# Side-chain swaps in an antibody against a DUF4177 protein

The target is a DUF4177 domain-containing protein from Bacteroidota, possibly just one domain of it.

Target sequence: MEKFEYKILNISRQHLKREKFQEELIGRLNDLGELGWEVITIEGLTEASLLMQAGHTGEILFILKRKKVF

The site spans a helix and neighboring strands, mixing hydrophobic and charged side chains. The binder is an antibody Fv that reaches it mainly through CDR-H3 and CDR-L2.

Starting design: VH: EVQLVESGGGLVQPGGSLRLSCVASGLTVSKHNMSWVRQAPGKGLEWVSAISGSGGSTYYSDSVKGRFTISRDSSMNTLYLQMDSLRVEDTAVYFCARLAVSGFDIRGNVQLAIKYWGQGTLVTVSS VL: QSVVTQPPSVSAAPGQKVTISCSGGSFGDDGYYVSWYQQLPGTAPKLLIYDDRYRPSGIPDRFSGSKSGTSATLDITGLQTGDEADYYCGTYDSSRHSYVFGGGTKLTVL

Folding the sequences together gives this model.
Amino acid sequence: MEKFEYKILNISRQHLKREKFQEELIGRLNDLGELGWEVITIEGLTEASLLMQAGHTGEILFILKRKKVF
Amino acid sequence: EVQLVESGGGLVQPGGSLRLSCVASGLTVSKHNMSWVRQAPGKGLEWVSAISGSGGSTYYSDSVKGRFTISRDSSMNTLYLQMDSLRVEDTAVYFCARLAVSGFDIRGNVQLAIKYWGQGTLVTVSS
Amino acid sequence: QSVVTQPPSVSAAPGQKVTISCSGGSFGDDGYYVSWYQQLPGTAPKLLIYDDRYRPSGIPDRFSGSKSGTSATLDITGLQTGDEADYYCGTYDSSRHSYVFGGGTKLTVL
Repeated sequence: MEKFEYKILNISRQHLKREKFQEELIGRLNDLGELGWEVITIEGLTEASLLMQAGHTGEILFILKRKKVF
Repeated sequence: EVQLVESGGGLVQPGGSLRLSCVASGLTVSKHNMSWVRQAPGKGLEWVSAISGSGGSTYYSDSVKGRFTISRDSSMNTLYLQMDSLRVEDTAVYFCARLAVSGFDIRGNVQLAIKYWGQGTLVTVSS
Repeated sequence: QSVVTQPPSVSAAPGQKVTISCSGGSFGDDGYYVSWYQQLPGTAPKLLIYDDRYRPSGIPDRFSGSKSGTSATLDITGLQTGDEADYYCGTYDSSRHSYVFGGGTKLTVL
């Protein structure tokens, strides 16, 4: 059975407001993909807290996995 | 396959100038964080300069700031290092390198590792 | 001014384990991640470990990395004569937009 390993990355929602953020994020994800990492889910931390207001101090959580290699 | 091939090294006198080239294949120089790293004979690795993929911002170590200029040519897929006012202590093998984003922090700062290295070109500055 | 310190040399016999240390005052701070590079004699460096502990494809699991506090370590098990090389740690300093290497550690396999 193949084994997997995981990486967690966070970024502030404030970066969603920057012009060209999508192009920058895509470039970063492509570098991670070149290292073998695949994004498996993206979660908003506001869903993890009933009291958190969307868009204020929120984070975007990226969970990535890759196959373990020797 | 990614390859980085440096050229332009040689013998030059102190105060002279030299231009290094790094031709890339298997990657697009203008889309990646690129760097020069040098190694004096028998010594360790020293980071020299970098140019960011997005925006083309340039950065220099204090030891070369004001004397060296990093640049790139998208049409030739080539990274350059213009070295002016050369000193004996600039004698080294110069490596072309590609920095990979391996992560980012909550403030949006990236973590970088040097994934690809060229084989280097020797610069000798001798009086 | 980031200072990254490595021992100048280490040695061990074939089949043994060796640990190479790397110290940096900022390594305990957020945003400082350590990479390890192998430089075989007469060759360019190669990435062994990034982000403290991850191996790129093609690096065997007998190479492992870790970081605790201001110290990072590279462990090499099952030493082979082909592991004789210089080993460098490095880190990106995002506040200075610069990359910093340790002074290097020469590994001798006796």

All structures and binding outcomes here are computed predictions, not measurements. Numbering runs sequentially along each chain rather than following an antibody scheme. Binder residues are marked heavy-chain or light-chain; unmarked residues belong to the target. Each step modifies the template, the best design so far.

## Heavy-chain I106V

Heavy-chain Ile106, in CDR-H3, packs against Ile11, Ser12 and Glu59 and forms a backbone hydrogen bond with Ser12. Predicted binding after the swap is about equivalent, so the template stays. Valine keeps that bond, adds one to Asn10 and still touches Ile11 and Glu59, suggesting that isoleucine's extra carbon matters little.

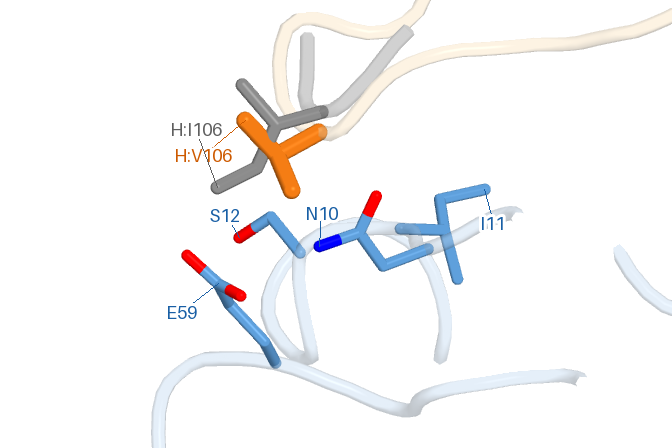
Heavy-chain I106V beside Asn10, Ile11, Ser12 and Glu59, with the old side chain gray, the new one orange and target residues blue. These views use one predicted model apiece and draw its polar contacts as dashes; a bond that most other predictions lack is treated as absent in the text.

## Heavy-chain G108V

Heavy-chain Gly108 hydrogen-bonds to Arg28 through its backbone. The variant is predicted to engage the target less strongly than the template and is dropped. It has no reliable pose, but a branched side chain may crowd the target or distort the loop.

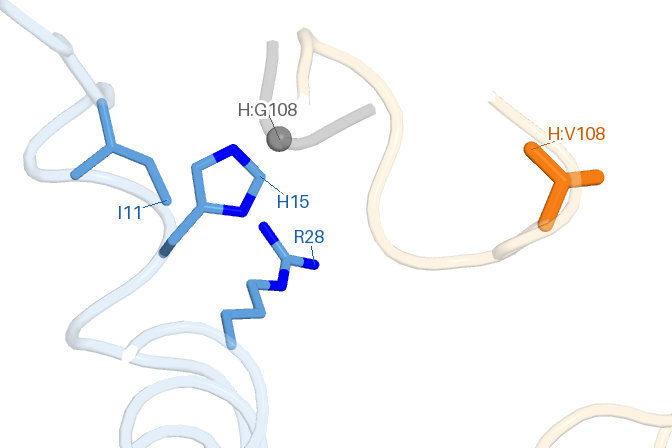
Heavy-chain G108V overlaid on the template pose, near Ile11, His15 and Arg28.

## Heavy-chain F104R

Heavy-chain Phe104 lies against Leu9, Asn10, Ile11, Arg28 and Phe62. With arginine, the modelled complex weakens, and the swap is discarded. The binding position becomes uncertain; a positive charge probably suits neither this largely hydrophobic pocket nor nearby Arg28.

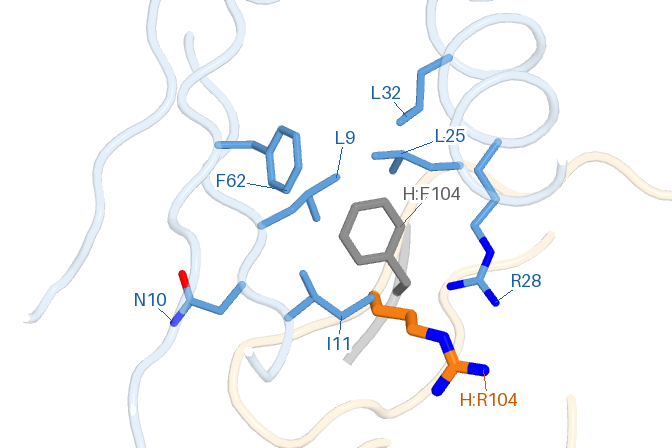
Heavy-chain F104R overlaid on the template pose, among Leu9, Ile11, Arg28 and Phe62.

## Light-chain R55K

Light-chain Arg55, in CDR-L2, bonds to Arg66 through its backbone and also hydrogen-bonds to the backbone of Val69. The swap leaves predicted stability about unchanged, and the template stands. Lysine keeps only the Arg66 bond, so the Val69 contact seems dispensable.

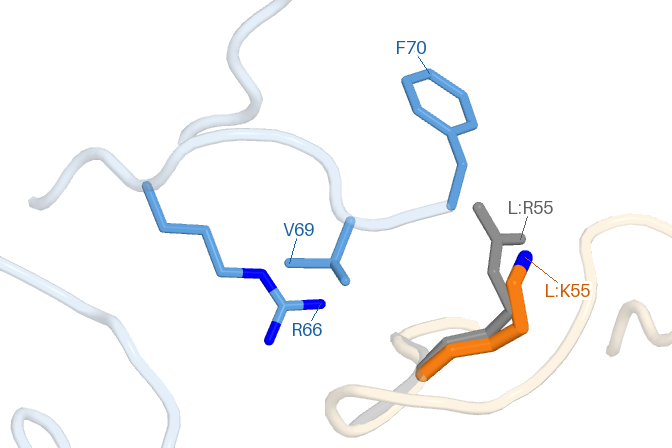
Light-chain R55K beside Arg66, Val69 and Phe70.

## Heavy-chain I106Y + R107F

Heavy-chain Ile106 rests on Ile11, Ser12 and Glu59, while heavy-chain Arg107 makes a backbone hydrogen bond to His15. Predicted binding moves upward, and the pair enters the template.

The tyrosine retains the packing, pairs its backbone with Asn10 and Ser12, and adds a hydrogen bond to the Gly58 backbone. The phenylalanine keeps the His15 bond. Tyrosine's longer reach may help, but the credit cannot be divided between the swaps.

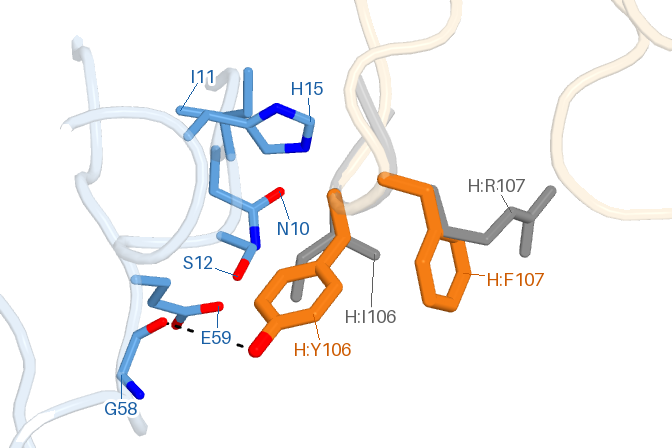
Heavy-chain I106Y + R107F with Asn10, Ile11, Ser12, His15, Gly58 and Glu59.

## Heavy-chain D105E + light-chain S57G

Heavy-chain Asp105 only grazes Asn10 and Ile11, as light-chain Ser57 does Val69. The pair is computed to bind worse and is set aside. No dependable pose emerges, and such faint original contacts do not explain the loss.

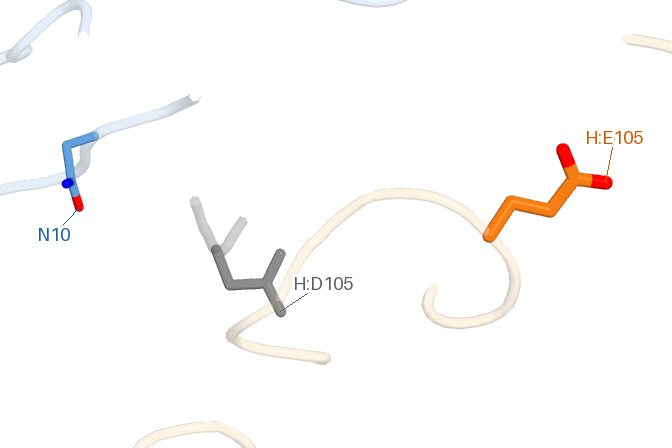
Heavy-chain D105E overlaid on the template pose, next to Asn10.

## Heavy-chain G108W

Heavy-chain Gly108, with its backbone bond to Arg28, now becomes tryptophan. This variant is expected to hold the target less tightly, so glycine stays. Its placement is unreliable, as with valine. Both results suggest limited room or a backbone shape that favors glycine.

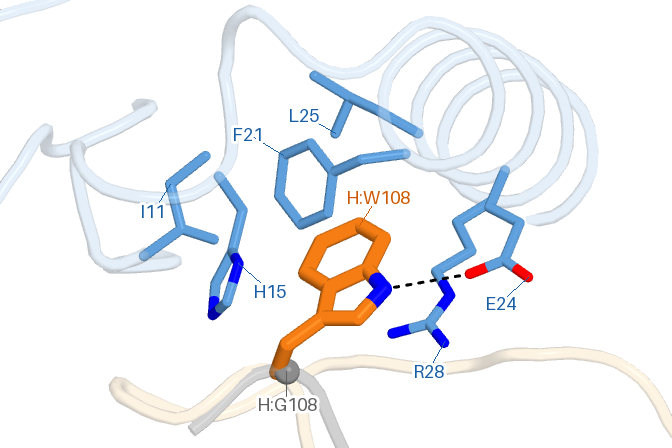
Heavy-chain G108W near Ile11, His15, Phe21, Glu24, Leu25 and Arg28.

## Heavy-chain Y106P

Heavy-chain Tyr106 pairs its backbone with Asn10 and Ser12 and reaches Gly58. Proline weakens the predicted complex and is not kept. The pose is unresolved, but proline lacks an amide hydrogen and restricts the backbone, which probably disrupts pairing with the target strand.

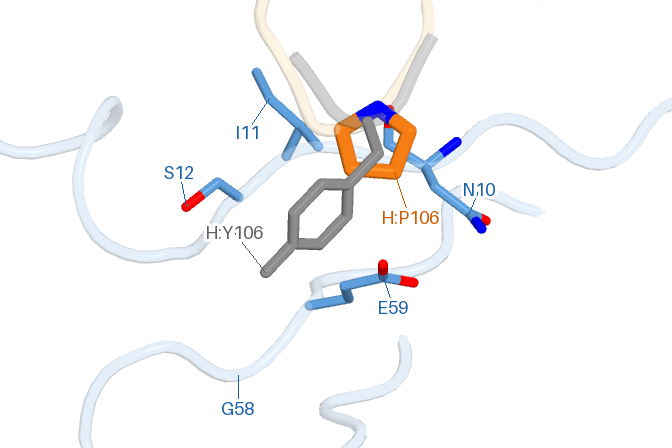
Heavy-chain Y106P with Asn10, Ile11, Ser12, Gly58 and Glu59.

## Heavy-chain R98E + V101K

Heavy-chain Arg98 forms salt bridges with Asp31 and Glu34. Heavy-chain Val101 packs against Arg28 and Asp31 and bonds to the latter through its backbone. Together the swaps greatly destabilize the modelled complex and are rejected.

No trustworthy pose remains. The glutamate would face two acids and the lysine would approach Arg28, so repulsion is plausible at either position.

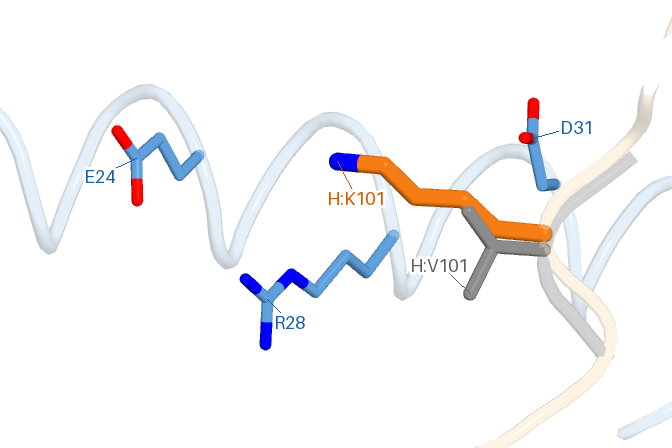
Heavy-chain V101K overlaid on the template pose, near Glu24, Arg28 and Asp31.

## Light-chain Y54Q

Light-chain Tyr54 starts out against Glu5, Lys7 and Trp37, with a hydrogen bond to the Tyr6 backbone. Predicted binding falls steeply, so tyrosine stays. The variant cannot be placed with confidence; glutamine can hydrogen-bond but probably cannot replace the ring's broad packing surface.

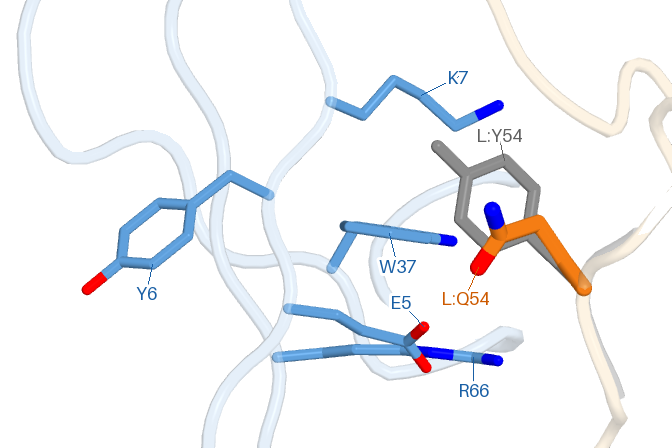
Light-chain Y54Q overlaid on the template pose, by Glu5, Tyr6, Lys7, Trp37 and Arg66.

## Heavy-chain F104W

In the current template, heavy-chain Phe104 touches Leu9, Asn10, Ile11, Leu25, Arg28 and Phe62. The swap improves predicted binding and is carried forward.

Tryptophan reaches Leu32 instead of Leu25 and hydrogen-bonds to the Asn10 backbone. Heavy-chain Tyr106 loses its own Asn10 bond, while heavy-chain Ala100 gains contact with Asp31. The larger ring likely fills the pocket better while supplying a hydrogen-bond donor.

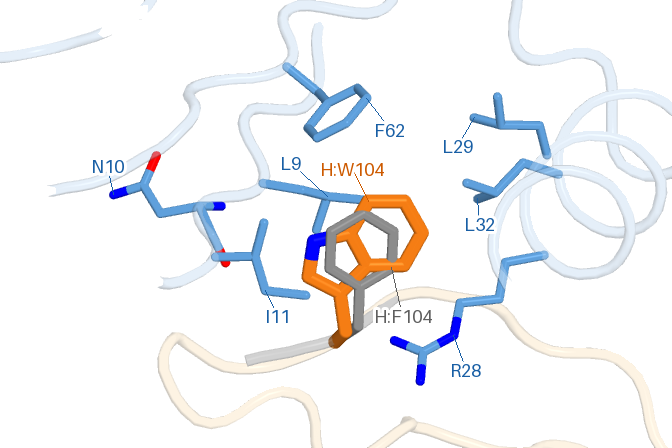
Heavy-chain F104W among Leu9, Asn10, Ile11, Arg28, Leu32 and Phe62.

## Heavy-chain K115L

Heavy-chain Lys115, near the base of CDR-H3, now only packs against Leu35. The leucine variant is predicted to engage the target more strongly and becomes the template. Leucine covers both Glu34 and Leu35, and heavy-chain Trp104 picks up Leu25. Nonpolar packing appears more useful here than a charge that forms no salt bridge.

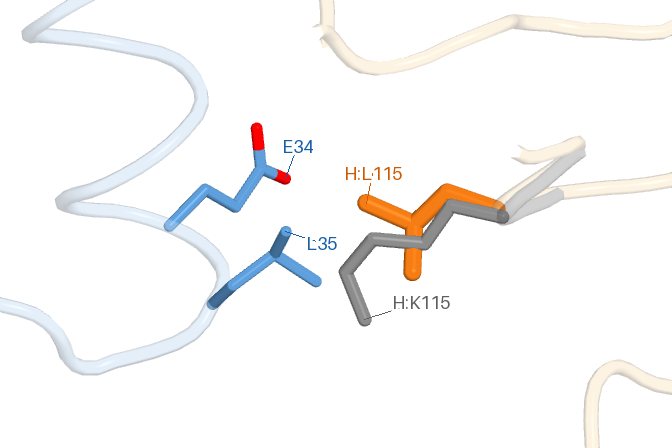
Heavy-chain K115L beside Glu34 and Leu35.

## Heavy-chain W104E

Heavy-chain Trp104 contacts Leu9, Ile11, Leu25, Arg28, Leu32 and Phe62 and bonds to Asn10. Glutamate weakens the computed complex sharply, so tryptophan remains.

A salt bridge forms with Arg28, but the pocket packing disappears, and heavy-chain Tyr106 loses its hold on Ile11 and Ser12. Since both charges fare poorly here, hydrophobic filling seems to be what counts, and it may also support the neighboring loop.

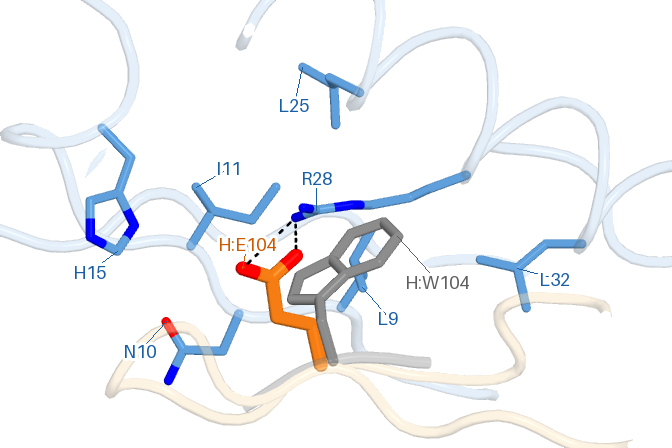
Heavy-chain W104E among Leu9, Ile11, Leu25, Arg28 and Leu32.

## Heavy-chain Y106E

Heavy-chain Tyr106 packs along Ile11, Ser12 and Glu59 and bonds to the Ser12 and Gly58 backbones. The swap destabilizes the predicted complex and is dropped. Glutamate keeps the Ser12 bond but loses the packing and the Gly58 bond. It also sits close to Glu59, where like charges probably repel.

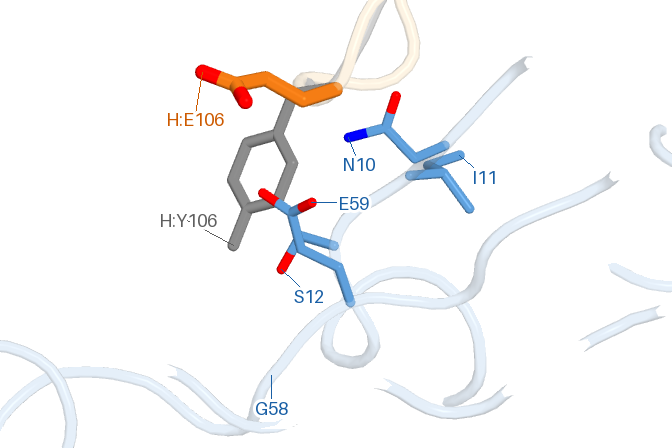
Heavy-chain Y106E with Ile11, Ser12, Gly58 and Glu59.

## Heavy-chain S54L

Heavy-chain Ser54, in CDR-H2, lightly brushes Glu23 and Glu24. Predicted binding shifts neither way, and the template is retained. Leucine does pack against both glutamates, but covering charged surface with a hydrophobic group may offer little net benefit.

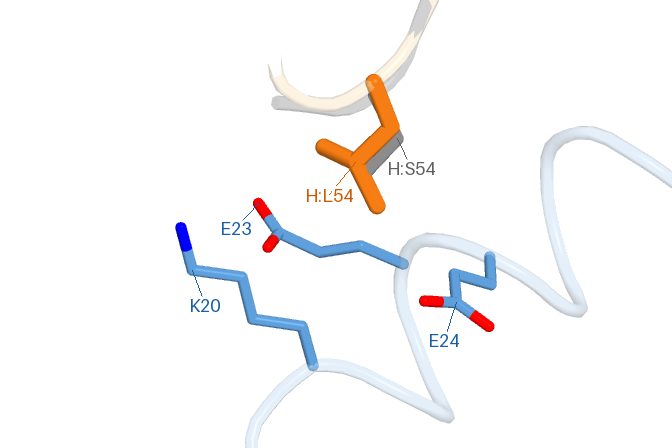
Heavy-chain S54L near Lys20, Glu23 and Glu24.

## Heavy-chain S102D + D105Y

Heavy-chain Ser102 makes a backbone hydrogen bond to Lys7, and heavy-chain Asp105 makes only marginal contact with Asn10 and Ile11. The pair is predicted to bind far worse and is discarded.

Without a credible pose, the cause is unclear. Both variants that replace heavy-chain Asp105 lose ground, hinting at a role in loop shape, but each includes a second swap.

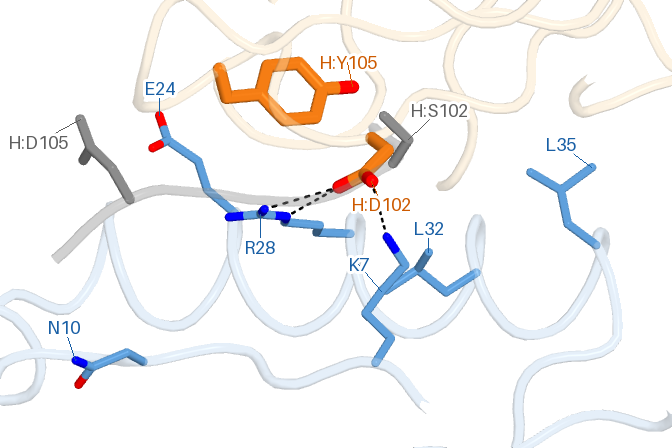
Heavy-chain S102D + D105Y overlaid on the template pose, near Lys7, Asn10 and Arg28.

## The resulting design

The best design carries heavy-chain F104W + I106Y + R107F + K115L, with the light chain unchanged. It is predicted to bind far better than the start, though confidence in its interface is only moderate.

Final design: VH: EVQLVESGGGLVQPGGSLRLSCVASGLTVSKHNMSWVRQAPGKGLEWVSAISGSGGSTYYSDSVKGRFTISRDSSMNTLYLQMDSLRVEDTAVYFCARLAVSGWDYFGNVQLAILYWGQGTLVTVSS VL: QSVVTQPPSVSAAPGQKVTISCSGGSFGDDGYYVSWYQQLPGTAPKLLIYDDRYRPSGIPDRFSGSKSGTSATLDITGLQTGDEADYYCGTYDSSRHSYVFGGGTKLTVL

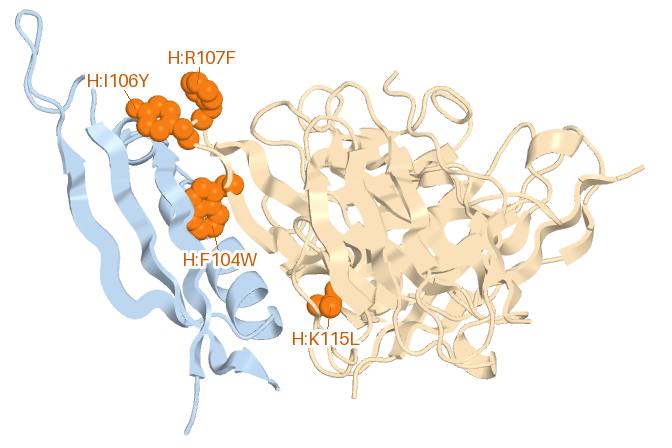
The whole final complex, with the target pale blue, the binder pale orange and side chains that differ from the start as orange spheres.

## What this target wants

The predictions favor a large aromatic at heavy-chain 104, tryptophan being the best tried, in the pocket formed by Leu9, Ile11, Leu25, Leu32 and Phe62. Heavy-chain 106 suits an uncharged residue that packs well and can pair its backbone with Ser12; tyrosine there with phenylalanine at heavy-chain 107 does best. They also favor glycine at heavy-chain 108, leucine at heavy-chain 115 against Leu35, and the light-chain Tyr54 ring beside Lys7 and Trp37.

Heavy-chain Arg98, bridging Asp31 and Glu34, and heavy-chain Val101 look worth keeping, although they were only changed together. The modelled outcomes argue against either charge at heavy-chain 104, proline or glutamate at heavy-chain 106, and bulk at heavy-chain 108. A new salt bridge is unlikely to repay lost pocket packing, and extra contact at the charged rim need not improve predicted binding.